User: What surface of the target, a DUF861 domain-containing protein, does this 66-residue minibinder cover?

Target: MKVVKEAIKSEKPSMGVPDTKAFLVDTLTSANPEKTITSGFFRMEKSKPLSYTYTYDEMKIIVEGEIWITDETERTVKGIPGDVFYFEKGSEITFDSPDYGIGFFVGLRKVGEA

Starting binder: RGPYELTAEEYRERAGLAREYLRLAERAGNRDGIMYARVALKAIRRKNGYEIHSQMRDLERAIAAQ

Predicted structure:
């Protein structure tokens, strides 16, 4: 068993997108190379929205604030604490917030995909 | 400068490499490599440093596996 206490408080580096206030940190990665999962926290602040293309499956739960999530069909869902999202491999997703939001995620990523 | 911020030169370098890998994947019939290269090029057009870093790593792995 591994634990990162108060992991939600971990420093989250900027994702490096000009004019977009999006931040992400990985917390734990499983050791099994055939079944690799990686957890972490994502923070989205009010800014130019963040667009991202998933090449892996990921689950995300909103844990604080709100994150507005738009899929490739242009459907937008307001994510609030307790809401769980599933992003399939191949999904094109846009993240936004009117203030800020934090999500915890677990993605199916191979070792060294941080 | 954060770990995912890129300079204009770095964007150009990544784009050149992704295009080269796309050609290699196409010649090999490597469907995963083609997908990763196209997504990496999209991420470069979006200037998404995190996505570029992640997709270039996946692309390189897919090319190495062919």
């Amino acid at each position: 068993m591994k634990v990162v206490k108060e992991a939600i408080k971990s420093e989250k580096p900027s994702m490096g997108v000009p004019d977009t206030k999006a931040f992400l940190v990985d917390t734990l990665t499983s050791a099994n190379p055939e079944k690799t999962i990686t957890s972490g926290f994502f923070r989205m602040e009010k800014s130019k929205p963040l667009s991202y293309t998933y090449t892996y499956d990921e689950m995300k739960i909103i844990v604080e604030g709100e994150i507005w999530i738009t899929d490739e069909t242009e459907r937008t869902v307001k994510g609030i604490p307790g809401d769980v999202f599933y992003f399939e491999k191949g999904s094109e997703i846009t993240f936004d917030s009117p203030d800020y939001g934090i999500g915890f995620f677990v993605g199916l990523r191979k070792v060294g995909e941080a | 400068r954060g770990p995912y911020e890129l300079t204009a030169e770095e964007y150009r370098e990544r784009a050149g490499l992704a295009r080269e890998y796309l050609r290699l994947a196409e010649r090999a019939g490597n469907r995963d490599g083609i997908m990763y290269a196209r997504v990496a090029l999209k991420a470069i057009r979006r200037k998404n440093g995190y996505e570029i870093h992640s997709q270039m790593r996946d692309l390189e792995r897919a090319i190495a596996a062919q």

Reply: The site combines target strand residues, including L24, L50 to T53 and E92, with target loops at P13 to P18, around T55 and at R109 to A114. All structures and binding outcomes here are computed predictions, with no experiment behind them. Residues belong to the binder unless marked as the target's, and each trial is compared with the parent, the best design so far.

User: What does the swap M35->L do?

Reply: M35, in helix 2, has no assignable contacts because the starting binder cannot be placed reliably. Predicted binding is essentially unchanged, placement stays uncertain, and the swap is dropped.

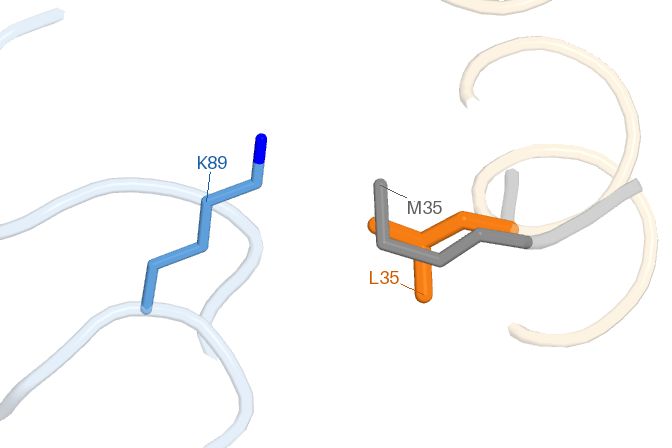
M35->L near target K89, with the old side chain gray, the new one orange and the target blue. The close-ups each come from a single predicted structure, whose polar contacts are dashed; only those that persist from model to model count as bonds in the text.

User: And N48->D?

Reply: The partners of this loop residue are also unknown. Aspartate comes out behind in the prediction, with no dependable structure to explain why.

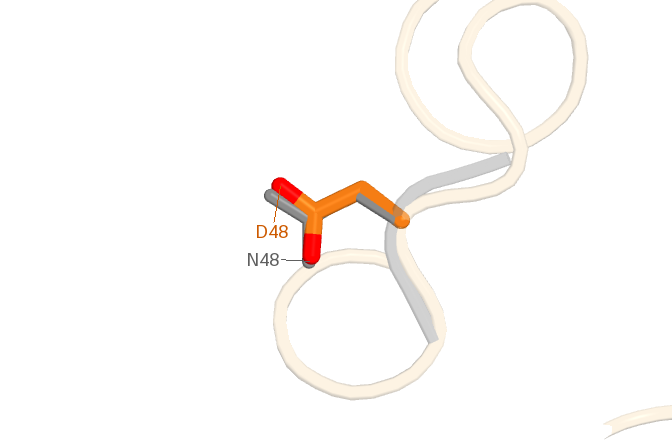
N48->D, with the old binder laid onto the new pose.

User: What about Q55->R?

Reply: Q55 sits in helix 3, its contacts undefined. The swap is predicted to strengthen binding greatly, and this becomes the parent. The binder now takes a definite position, with R55 hydrogen-bonding to the backbone of target E113 and A114. Arginine's reach and multiple donors probably help anchor it.

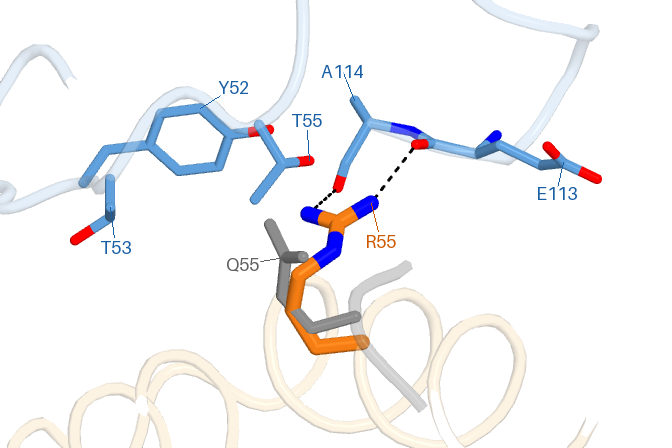
Q55->R with target Y52, T53, T55, E113 and A114.

User: How does Y11->R fare?

Reply: Y11, in helix 1, only grazes target P18. Predicted binding is improved, and the swap is kept. R11 makes no lasting contact, but Y4 now rests against target P13 and M15, while R55 trades its bond to target A114 for one to target Y52. The benefit seems indirect, perhaps a shift in how the binder sits.

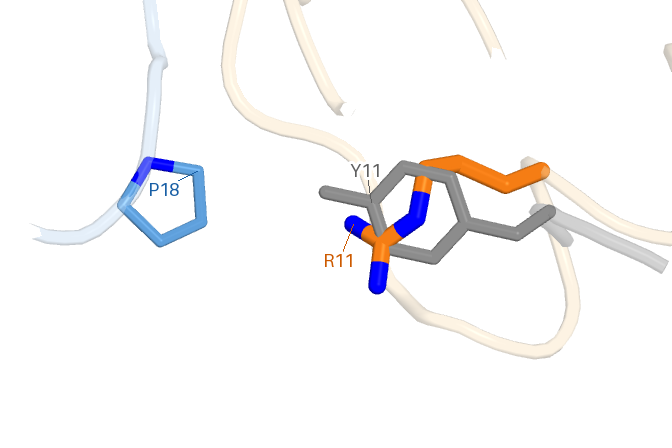
Y11->R beside target P18.

User: What happens with Y50->F/E51->W/R61->Y?

Reply: All three lie in helix 3. Y50 contacts target M15 and L24 and shares a backbone hydrogen bond with that methionine. E51 lies against target Y52 and bonds to the backbone of target T53. R61 forms a salt bridge with target E113, near the like charge of target K110. The variant comes out far behind in the prediction and cannot be placed reliably. Lost polar groups or tryptophan's bulk could be responsible.

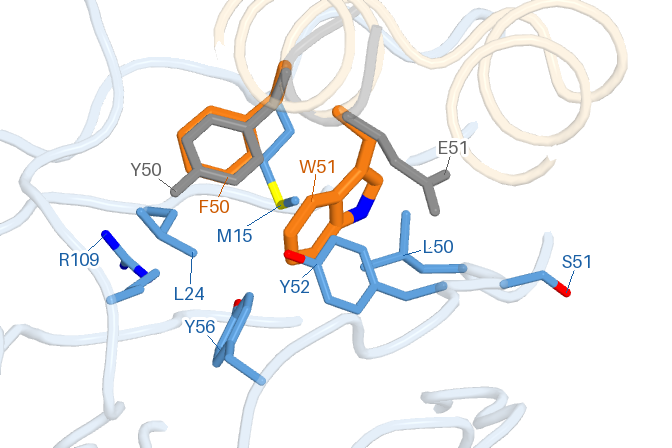
Y50->F/E51->W laid onto the parent's pose, with target M15, L24, Y52 and R109.

User: And Y21->R?

Reply: Y21, in helix 1, has no regular partner on the target. Predicted binding stays about level, so the parent stands. Arginine finds no partner either, which likely explains this.

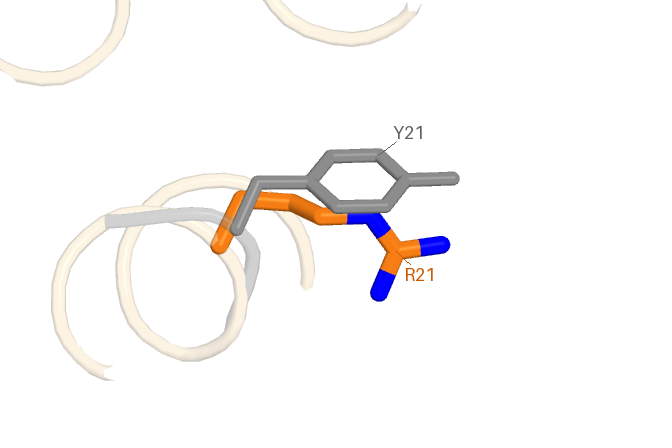
Y21->R, with no target residue close enough to draw.

User: What of M35->A/Y50->L/R55->E?

Reply: M35 touches target K89, Y50 meets target M15 and L24, and R55 hydrogen-bonds to target Y52 and T55. This is expected to be a much weaker binder. Its position becomes uncertain, plausibly because two packing side chains shrink and a donor turns acidic, though these effects cannot be separated.

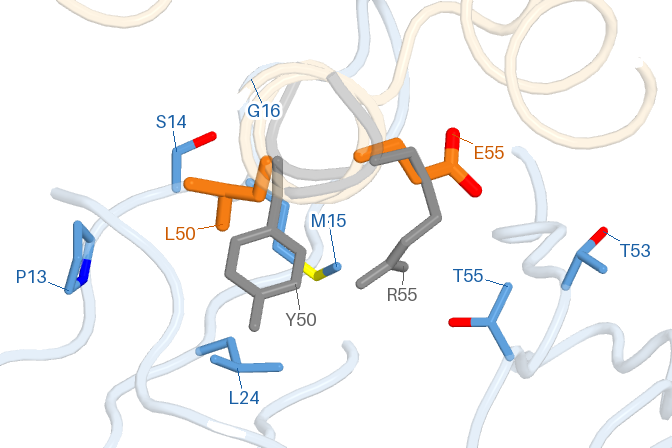
Y50->L/R55->E laid onto the parent's pose, with target M15, L24, T53 and T55.

User: How about K47->G/G49->D/R55->Q?

Reply: Loop residue K47 leans on target P18, G49 in helix 3 pairs backbones with target G16, and R55 bonds to target Y52 and T55. Predicted binding is sharply reduced, and no clear arrangement emerges. Undoing the earlier arginine gain probably contributes, but the other swaps may too.

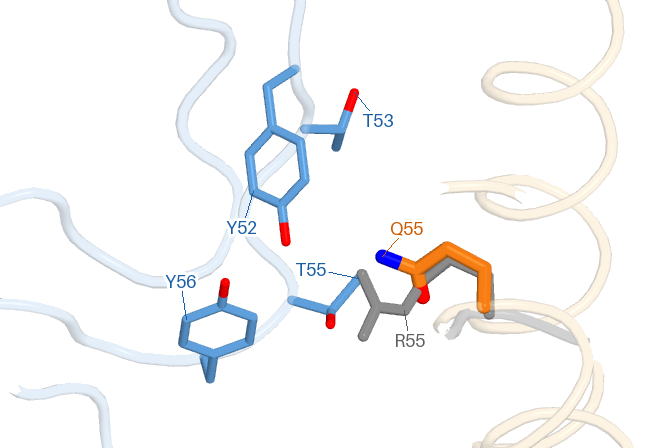
R55->Q laid onto the parent's pose, with target Y52, T53, T55 and Y56.

User: What does R31->E do?

Reply: R31, in helix 2, makes no sustained contact. The prediction hardly moves, and the parent is retained. Glutamate is equally unengaged, suggesting that charge matters little here.

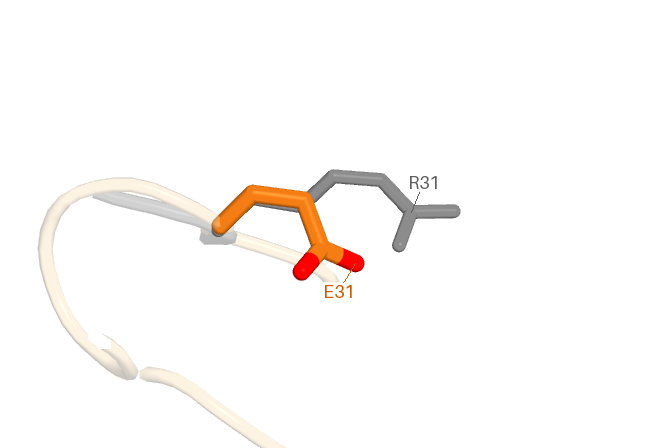
R31->E, with no target residue within drawing range.

User: And N48->Q?

Reply: N48 rests against target V17. The swap is predicted to weaken binding greatly. Glutamine keeps that contact and adds a hydrogen bond to the backbone of target S51, but Y4 loses target P13, and R46 loses target Y52 and T53. The longer side chain may gain its bond by displacing other parts of the interface.

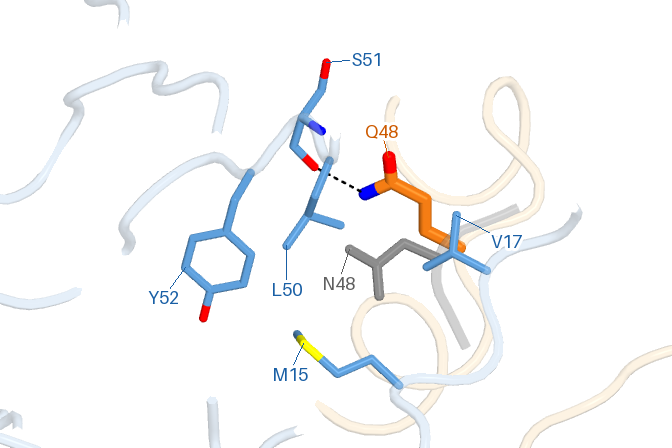
N48->Q with target M15, V17, S51 and Y52.

User: What about E51->I?

Reply: E51 touches target Y52 and hydrogen-bonds to the backbone of target T53. Isoleucine comes out far behind in the prediction, leaving the complex poorly defined. Its branched, nonpolar side chain cannot make that bond, a likely cause.

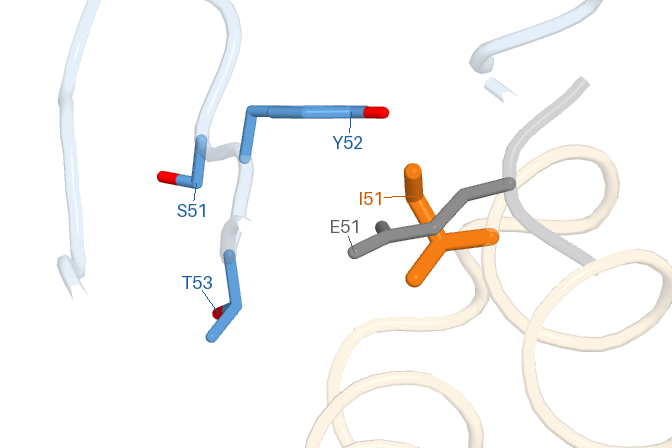
E51->I with target S51, Y52 and T53.

User: How does G49->V do?

Reply: G49 shares a backbone hydrogen bond with target G16. Predicted binding is greatly reduced. Valine merely brushes target M15 and G16, Y4 leaves target P13 and M15, and R55 loses its bond to target Y52. A side chain here probably holds the two backbones apart.

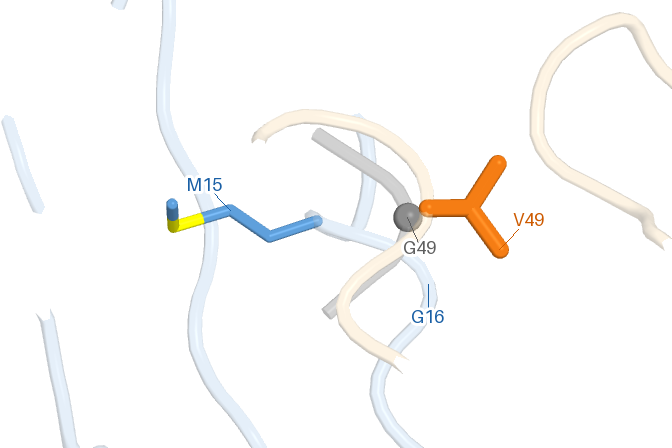
G49->V beside target M15 and G16.

User: And K47->I/D58->E/R61->S?

Reply: K47 contacts target P18, D58 in helix 3 skims target T55, and R61 pairs with target E113. A much weaker binder is expected. I47 still meets target P18, and E58 hydrogen-bonds to target T55 but presses against the acidic target E113. S61 has no stable partner, and R55 loses its bond to target Y52. Charge repulsion may contribute, though no swap is isolated.

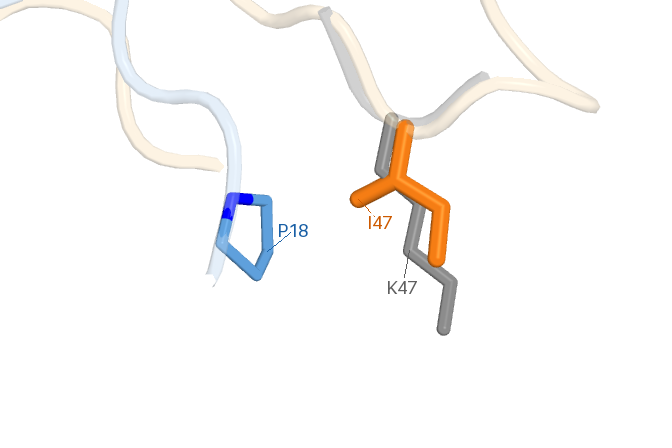
K47->I beside target P18.

User: What happens with E51->K?

Reply: E51 again starts out engaging target Y52 and T53. Lysine is predicted to weaken binding severely, and the binder has no reliable position. Since both isoleucine and lysine fare poorly, the site plausibly needs a hydrogen-bond acceptor.

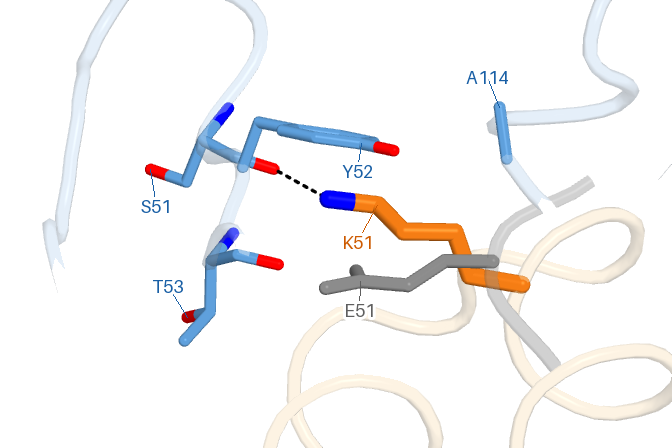
E51->K with target S51, Y52, T53 and A114.

User: And R55->F?

Reply: R55 bonds to target Y52 and T55 and lies against the latter. Phenylalanine falls far behind in the prediction, with no trustworthy placement. Bulk alone apparently cannot replace arginine's charge and donors.

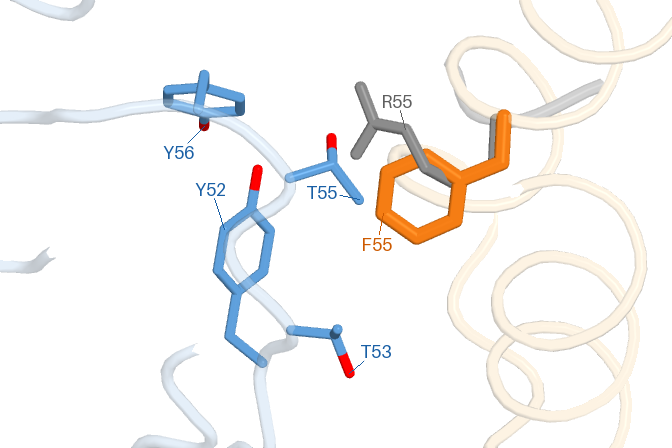
R55->F with target Y52, T53, T55 and Y56.

User: What about R14->L/G33->A/M35->L?

Reply: R14 in helix 1 and G33 in helix 2 have no persistent target contacts, while M35 touches target K89. The variant comes out ahead in the prediction and becomes the parent. L35 now rests on target T55, L14 and A33 remain unengaged, and R61 loses its salt bridge to target E113. Alanine may steady the helix and L35 may fit better, but no single swap earns the credit. M35->L alone makes little difference in the starting design.

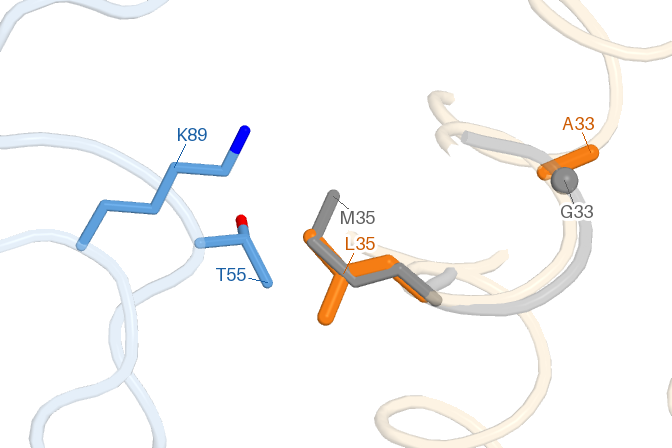
M35->L/G33->A with target T55 and K89.

User: How does E5->K/G49->Y/Y50->V fare?

Reply: Loop residue E5 grazes target G16, and G49 pairs backbones with target M15 and G16. Y50 nestles among target M15, L24, Y52 and G112, bonding to target R109 and the methionine's backbone. Predicted binding drops steeply, and placement becomes uncertain. Tyrosine probably crowds position 49 while valine underfills position 50, though their shares are unknown.

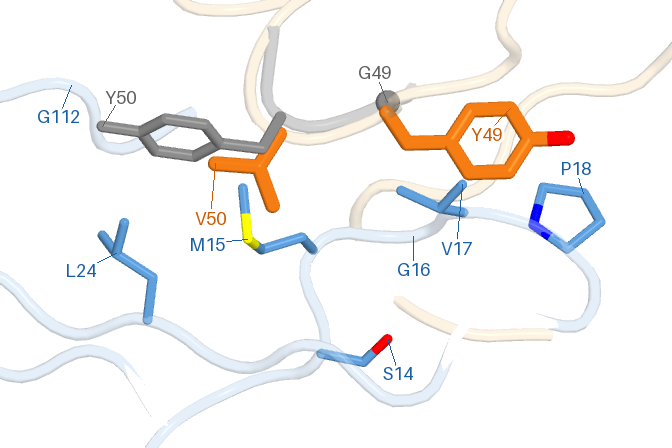
G49->Y/Y50->V laid onto the parent's pose, with target M15, G16, L24 and G112.

User: Which design is best overall?

Reply: The one carrying Y11->R/R14->L/G33->A/M35->L/Q55->R, which is predicted to bind far more strongly than the starting design, through a confidently modelled interface.

Its sequence: RGPYELTAEERRELAGLAREYLRLAERAGNRDAILYARVALKAIRRKNGYEIHSRMRDLERAIAAQ

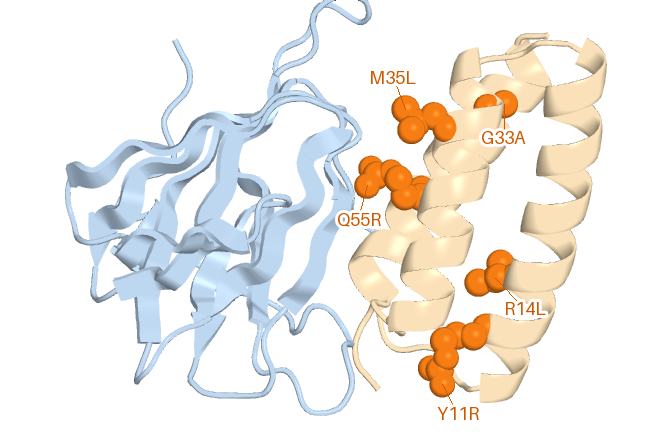
The final complex, with the target pale blue, the binder pale orange and side chains that differ from the start as orange spheres.

User: What does this target want from a binder?

Reply: The predictions favor an interface centered on helix 3. Single swaps support glycine at 49 for close backbone pairing with target M15 and G16, glutamate at 51 for bonding to target T53, and arginine at 55 for target Y52 and T55. In the adjoining loop, asparagine at 48 is preferred over aspartate or glutamine. Tyrosine at 50 offers a ring to target M15 and L24 and a hydrogen bond to target R109, although it is only ever replaced alongside other swaps.

Around this core, the modelled Y4 covers target M15 and A114, while L35, Y36 and V39 gather on target T55. K42 and R46 form salt bridges with target E92, which no swap tests directly.

The predictions argue against bulk at 49, a nonpolar or basic residue at 51, and glutamine or phenylalanine at 55. They also suggest judging the whole interface, since a new hydrogen bond can come at the cost of contacts elsewhere.